Minibinder design against a Legionella coiled-coil protein

The target was a coiled-coil protein from Legionella, or possibly one domain of it.

Target sequence: MPLFTWGTLHEIGVVLSGWELNNLIKLNITLGSHFLNLENRLIAAEDEMQLLKQSNAQALTPEEQKRLEELKRTINNIDSEKKRCVPELNLISRLIETKKNQEQYWENLNLKKESQFNPGAGG

Starting binder, 89 residues: MDEPLEEYLENVVKSLEKAKEAGVSKEFLARRFNRAAYVFYWYKNGDPDLPEDPLDDEVTLTEEQIEKLLKHPQFREFVDKVIRKLKKQ

Here is the predicted structure of the unmutated complex.
């Protein structure tokens, strides 16, 4: 399931563009962890499927056939979840980069103003 | 510490070791390694977009991205583990 089921990707982007950078970073870590969990589950399922195919030069037992179908469903479900999540993950990563660039730009302007008004300012 | 990333990398190392023992092709091993490097870069930097097709095994990093990866001690440790595990008989 995508993380935001109530709106389009554009609508999600508008809402998130108003978030503070630290909150976007926290959200990205949470979603990134979920994506990594999906990758871990995919690796495990693909490995087990590979072993069944290799042990099976002649024919699968009924139990092995049932397990193979379960693995195929698991892989398909993980693939579907990844396809739903990827656009949202990429949107959030780009918003974080935009926010970082904006904060750096304003910080640079403040440094120029301080050097013009307070040469040698001390605390 | 990046526990989710560390767990992922450990699972990739284990998967590569098992696949080599099972006689899986070198191309399969290389693609799984390359996928892990791409995921590491994305997770740490956020710069490259994840492929819209999550089954796209042809992900690649630029030379600049690879150089950035090699500065991460965690990635260097991962590469060292893979090399050691895959060079065993």
């Amino acid at each position: 399931m995508p993380l935001f089921t109530w709106g389009t990707l554009h609508e999600i982007g508008v809402v998130l563009s108003g978030w503070e950078l630290n909150n976007l970073i926290k959200l990205n870590i949470t979603l990134g962890s979920h994506f990594l969990n999906l990758e871990n589950r995919l690796i495990a399922a693909e490995d087990e499927m590979q072993l069944l195919k290799q042990s099976n030069a002649q024919a699968l037992t009924p139990e092995e056939q049932k397990r193979l179908e379960e693995l195929k469903r698991t892989i398909n479900n993980i693939d579907s979840e990844k396809k739903r999540c990827v656009p949202e993950l990429n949107l959030i990563s780009r918003l974080i980069e935009t926010k970082k660039n904006q904060e750096q730009y304003w910080e640079n302007l403040n440094l120029k103003k301080e050097s013009q008004f307070n040469p040698g300012a001390g605390g | 510490m990046d526990e989710p990333l560390e767990e992922y990398l450990e699972n990739v190392v284990k998967s590569l070791e098992k696949a080599k023992e099972a006689g899986v092709s070198k191309e399969f091993l290389a693609r799984r390694f390359n996928r892990a490097a791409y995921v590491f870069y994305w997770y740490k930097n956020g710069d490259p977009d994840l492929p819209e097709d999550p089954l796209d095994d042809e992900v690649t990093l630029t030379e600049e991205q690879i150089e950035k990866l090699l500065k991460h001690p965690q990635f260097r440790e991962f590469v060292d583990k893979v090399i050691r595990k895959l060079k065993k008989q």

The site lay on the target's helices, from Gly32 to Gln54 and from Lys82 to Arg94, and mixed hydrophobic with polar and charged side chains. All structures and changes in binding were computed, not measured. Each mutant was built on and compared with the template, the best design up to that point. Replaced residues were always the binder's.

1. Leucine went in place of Pro4, which lay against target Ser33 from the first helix, and valine in place of loop residue Pro51, which grazed target Val86. The pair was expected to weaken binding. The mutant could not be placed confidently on the target; losing the prolines may have loosened the backbone.

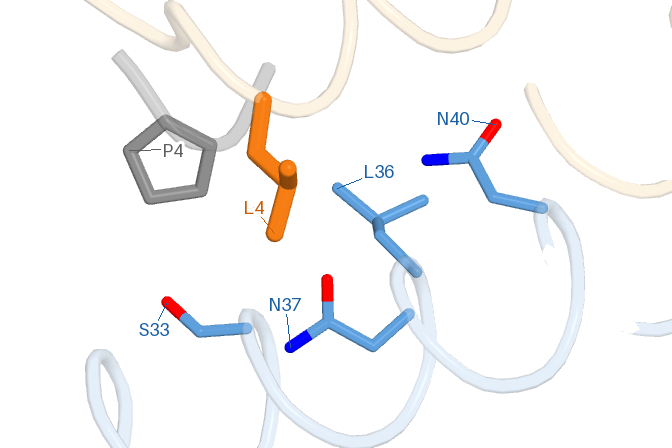
Leucine (orange) in place of Pro4 (gray), with target Ser33, Leu36 and Asn40 (blue). These views use one predicted model apiece and draw its polar contacts as dashes; the text counts only contacts that most of the models share.

2. In the loop, asparagine replaced Asp49, which met target Asn90 and formed a salt bridge with Arg94, and phenylalanine replaced Pro54, which rested on target Lys82 and Lys83. Per the model, this probably impaired recognition of the target. No reliable pose emerged. Lost charge or added bulk could have been responsible.

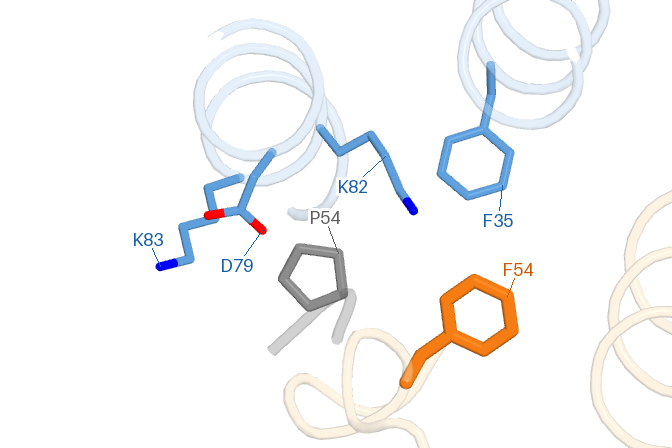
Phenylalanine in place of Pro54, overlaid on the template pose near target Lys82 and Lys83.

3. Glutamine went in place of Glu7, which brushed target Asn40, and serine in place of Tyr43, which covered target Gly32 and Leu36 from the second helix. The combination was predicted to be unfavorable for binding. Its pose was uncertain, and serine was probably too small to cover that patch.

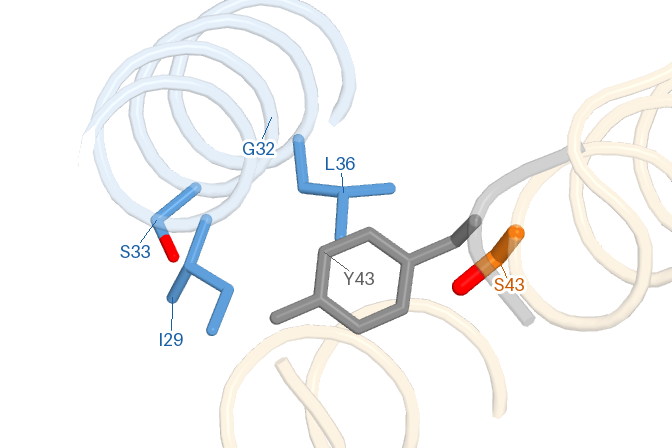
Serine in place of Tyr43, near target Gly32 and Leu36.

4. Glutamate replaced Tyr8, which lay across target Leu36, Glu39, Asn40 and Ile43 from the first helix, and leucine replaced Tyr43, next to target Gly32 and Leu36. These replacements were expected to weaken binding greatly. No dependable pose was found. Glutamate would have brought charge to a partly hydrophobic surface, close to the like-charged Glu39.

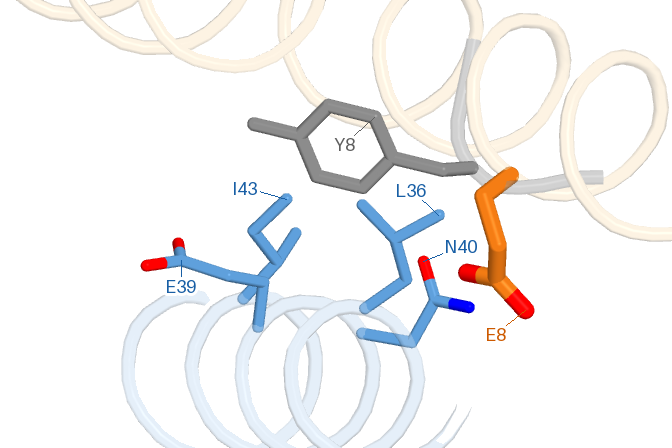
Glutamate in place of Tyr8, overlaid on the template pose near target Leu36, Glu39 and Ile43.

5. Serine went in place of Ala22, whose backbone hydrogen-bonded to target Gln54, and proline in place of loop residue Leu55, which touched target Asp79. Per the model, recognition probably suffered. Ser22 kept the bond and Trp42 gained target Val86, but Pro55 made no stable contact. The binder also lost Asp49's salt bridge and Leu50's contacts with target Val86 and Asn90, suggesting that proline disturbed the loop.

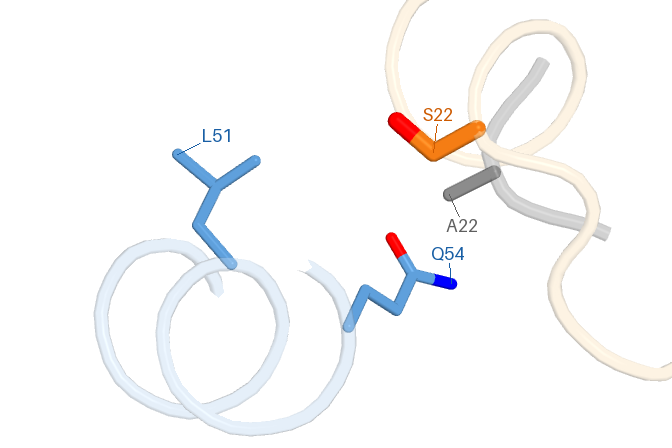
Serine in place of Ala22, near target Leu51 and Gln54.

6. Serine again replaced Ala22, beside target Gln54, while tyrosine replaced Asp53, a loop residue with no lasting target contact. This was computed to be unfavorable for binding. The pose was unresolved, and the contacts offered no explanation.

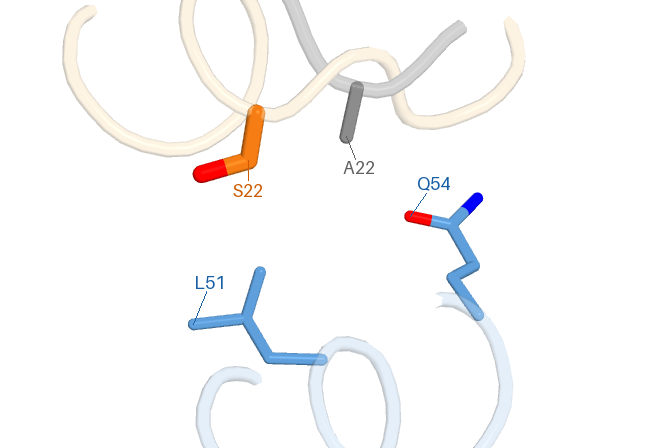
Serine in place of Ala22, with target Leu51 and Gln54.

7. Arginine went in place of Tyr8, over target Leu36 and Ile43, and asparagine in place of Leu50, which nestled against target Phe35, Val86 and Leu89 and had a backbone hydrogen bond to Asn90. Binding was expected to weaken sharply. No convincing pose formed, plausibly because both replacements set polar groups against hydrophobic surface.

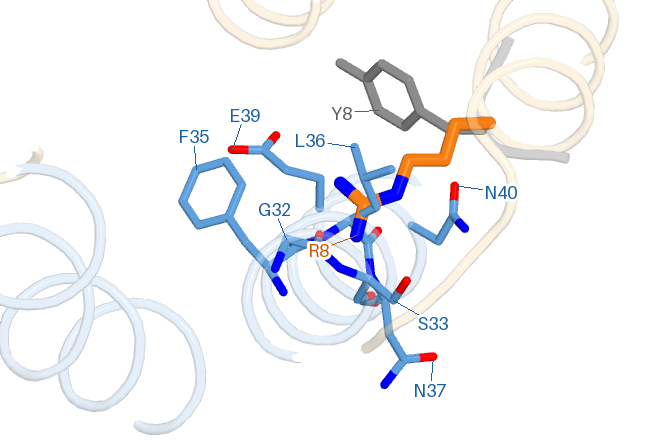
Arginine in place of Tyr8, overlaid on the template pose near target Leu36, Glu39 and Asn40.

8. Phenylalanine replaced Leu5, which skimmed target Leu36, and arginine again replaced Tyr8 on the same patch. Per the model, this probably impaired recognition severely. The binder's placement was uncertain. Neither charge had fared well at position 8, hinting that the ring mattered, although it was never replaced alone.

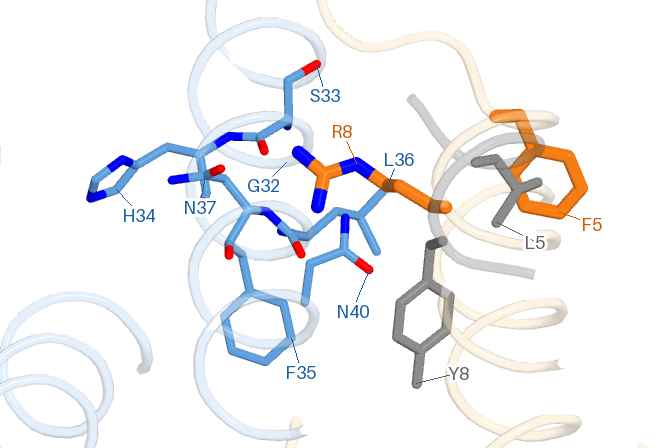
Arginine in place of Tyr8 and phenylalanine in place of Leu5, overlaid on the template pose near target Leu36 and Asn40.

9. In the second helix, tyrosine went in place of Phe28, which had no stable target contact, and phenylalanine in place of Trp42, which sat on target Phe35 and Leu89. The pair was predicted to be favorable for binding, and this mutant became the template. Tyr28 hydrogen-bonded to target Asp47 and to the backbone of Glu46 and Asp47, and lay against Gln50. Phe42 kept the tryptophan's partners and added target Val86. The new hydroxyl and the more compact ring may both have helped, outweighing the loss of Asp49's salt bridge and Leu50's backbone bond.

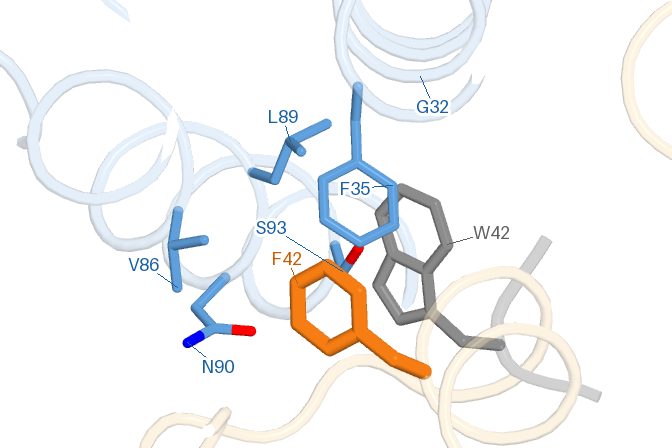
Phenylalanine in place of Trp42, near target Phe35, Val86 and Leu89.

10. Aspartate replaced both Asn11, which hydrogen-bonded to target Asn40, and Tyr28, which bonded to target Glu46 and Asp47. This was expected to weaken binding greatly. No trustworthy pose remained, and those acidic target residues would likely have repelled Asp28.

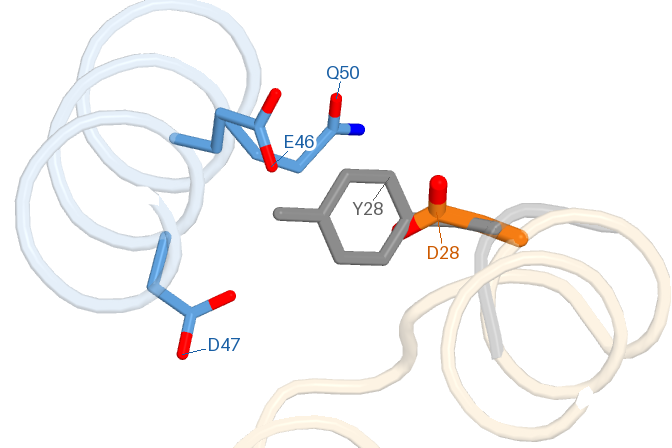
Aspartate in place of Tyr28, overlaid on the template pose near target Glu46, Asp47 and Gln50.

11. Glycine went in place of Tyr28, by target Glu46, Asp47 and Gln50, and aspartate in place of Arg35, which sat near the like-charged target Lys82. Per the model, recognition was probably much impaired. The complex was poorly defined. Glycine offered no side chain for bonding and may have destabilized the second helix.

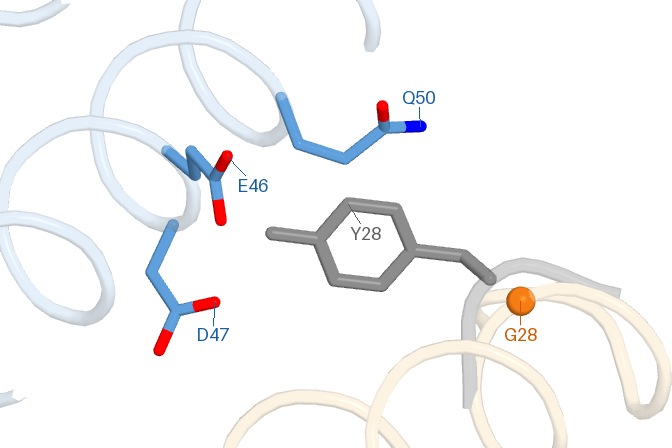
Glycine in place of Tyr28, overlaid on the template pose near target Glu46, Asp47 and Gln50.

12. Lysine replaced Tyr28, facing target Glu46 and Asp47, and leucine replaced Glu52, a loop residue without a steady partner. The pair was predicted to be highly unfavorable for binding. No firm pose emerged, suggesting that a complementary charge could not stand in for tyrosine's ring and hydroxyl, though Leu52 may have contributed.

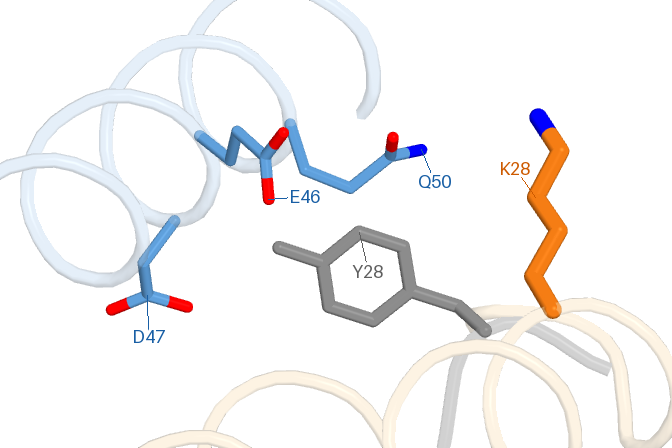
Lysine in place of Tyr28, near target Glu46, Asp47 and Gln50.

13. Leucine went in place of Ala22, backbone-bonded to target Gln54, and aspartate in place of Arg35, near target Lys82. Binding was expected to weaken markedly. The pose was unreliable. Aspartate might have suited Lys82 but would also have faced target Glu39, which Arg35 had paired with in the starting design.

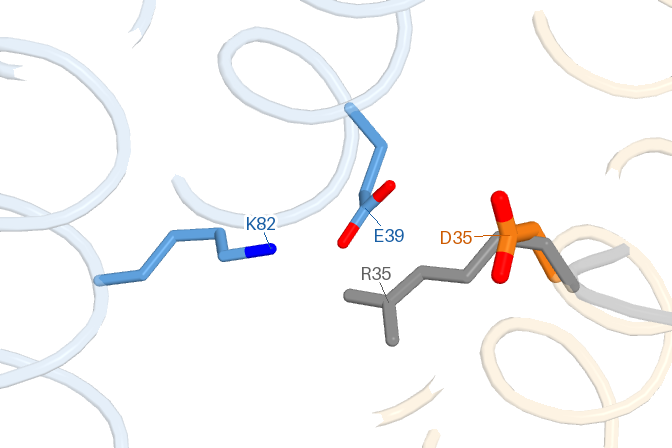
Aspartate in place of Arg35, overlaid on the template pose near target Glu39 and Lys82.

14. Leucine replaced Phe42, which lay on target Phe35, Val86 and Leu89, and glutamine replaced the binder's Asp47, which grazed target Asn90. Per the model, this probably impaired recognition severely. Gln47 still brushed Asn90, but Leu42 held no stable contact and Tyr8 lost target Asn40. Leucine apparently lacked the reach and flat face of either aromatic residue.

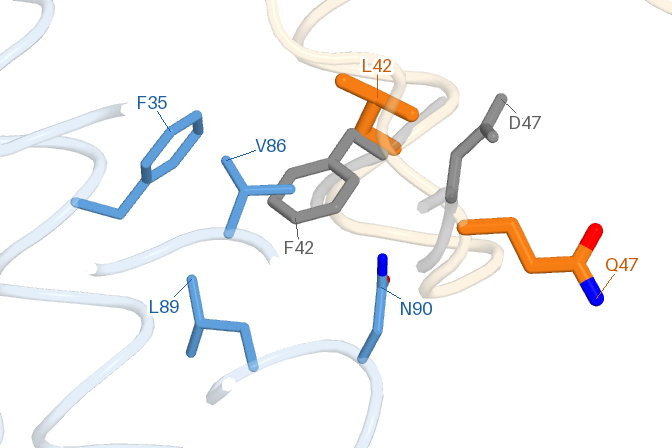
Leucine in place of Phe42 and glutamine in place of Asp47, near target Phe35, Val86, Leu89 and Asn90.

15. Threonine went in place of Leu5, which in this template rested on target Leu36, and methionine in place of Arg35, near target Lys82. This was computed to be very unfavorable for binding. The pose was uncertain. Any relief of repulsion may have been outweighed by poorer cover of Leu36 or the loss of positive charge near target Glu39.

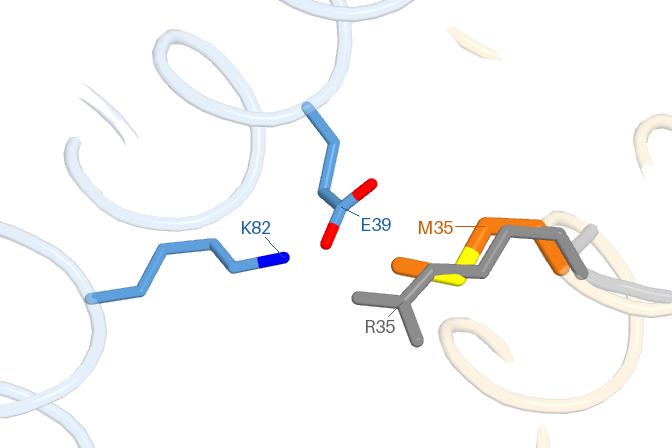
Methionine in place of Arg35, overlaid on the template pose near target Glu39 and Lys82.

16. Lysine replaced Leu5, against target Leu36, and tyrosine replaced Glu52, which had no lasting target contact. The pair was expected to weaken binding greatly. No credible pose was found, and lysine was probably a poor neighbor for the hydrophobic Leu36.

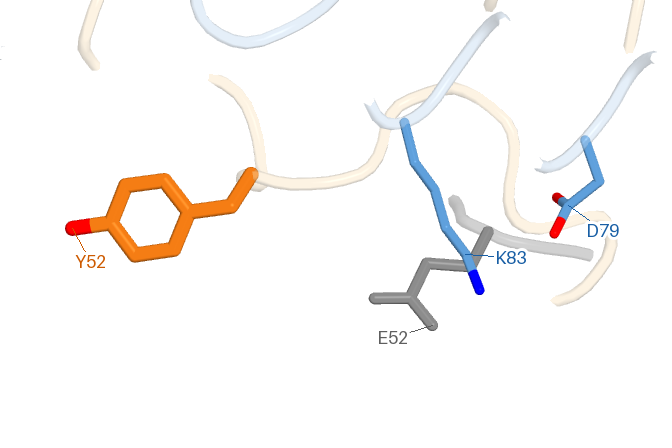
Tyrosine in place of Glu52, overlaid on the template pose near target Asp79 and Lys83.

17. Glutamine went in place of Ala37 in the second helix, and phenylalanine in place of Leu55 in the loop; neither old residue had a steady target contact in this template. Per the model, the pair probably enhanced recognition, and the mutant became the template. Gln37 still had no stable partner, whereas Phe55 reached target Phe35, Lys82 and Val86. Leu50 gained target Asn90, while Tyr8 lost Asn40. The ring's extra hydrophobic contact was the likelier cause, although it was not tested alone.

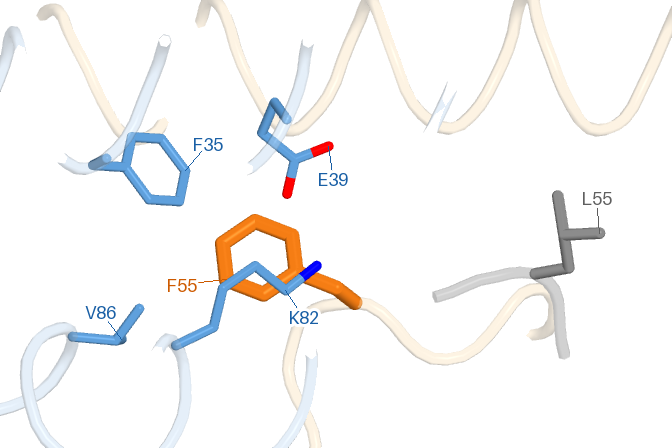
Phenylalanine in place of Leu55, with the old binder overlaid on the new pose, near target Phe35, Lys82 and Val86.

18. In the loop, valine replaced Pro48, which leaned on target Arg94, and alanine replaced Pro54, which skimmed target Val86. This was predicted to be unfavorable for binding. The binder shifted: Ala54 met target Leu42, but Val48 had no stable contact. Leu5 lost target Leu36, and Phe42 and the backbone of the binder's Asp47 both lost target Asn90. The prolines may have held the loop in shape.

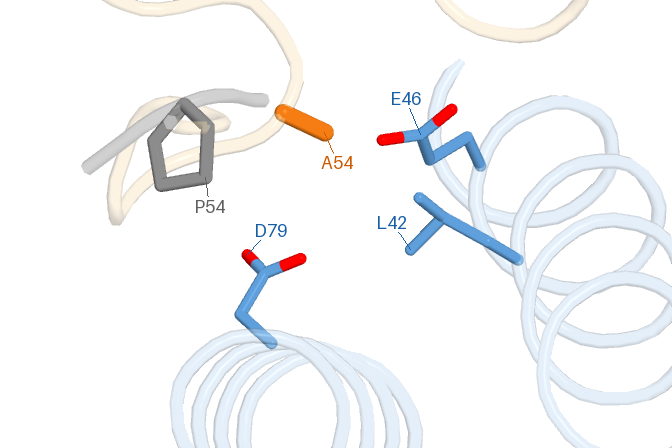
Alanine in place of Pro54, with the old binder overlaid on the new pose, near target Leu42, Glu46 and Asp79.

Mutant 17 was the best design overall, carrying Tyr28, Gln37, Phe42 and Phe55. It was predicted to bind far better than the starting design, with a confidently modelled interface.

Final sequence: MDEPLEEYLENVVKSLEKAKEAGVSKEYLARRFNRAQYVFYFYKNGDPDLPEDPFDDEVTLTEEQIEKLLKHPQFREFVDKVIRKLKKQ

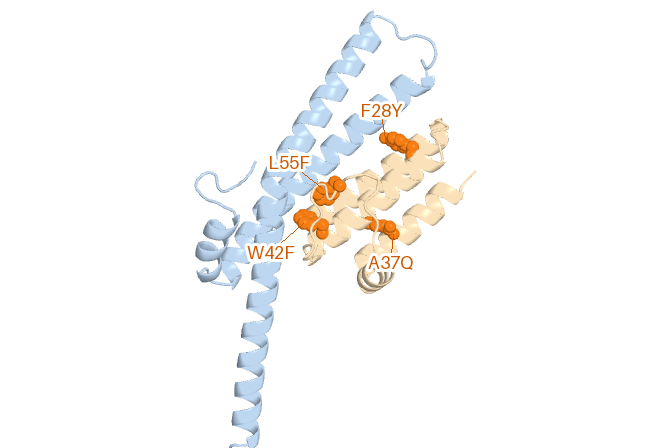
The final complex, with the target pale blue, the binder pale orange and side chains that differ from the start as orange spheres.

The predictions favored aromatic rings at binder positions 42 and 55, with Leu50 alongside, over the target's hydrophobic patch around Phe35, Val86 and Leu89. They favored the binder's Leu5, Tyr8 and Tyr43 around target Leu36. At the acidic Glu46 and Asp47 of the target, they favored a tyrosine at position 28 for hydrogen bonds, beside the salt bridges of the binder's Arg32. Binder Asn11, Ser15 and the Ala22 backbone added hydrogen bonds to target Asn40, Asp47 and Gln54.

The predictions disfavored charged or small polar residues over the hydrophobic patches, leucine at position 42, and replacing Tyr28, Arg35 or the loop prolines. Because replacements always came in pairs, each preference for a single position remained an inference.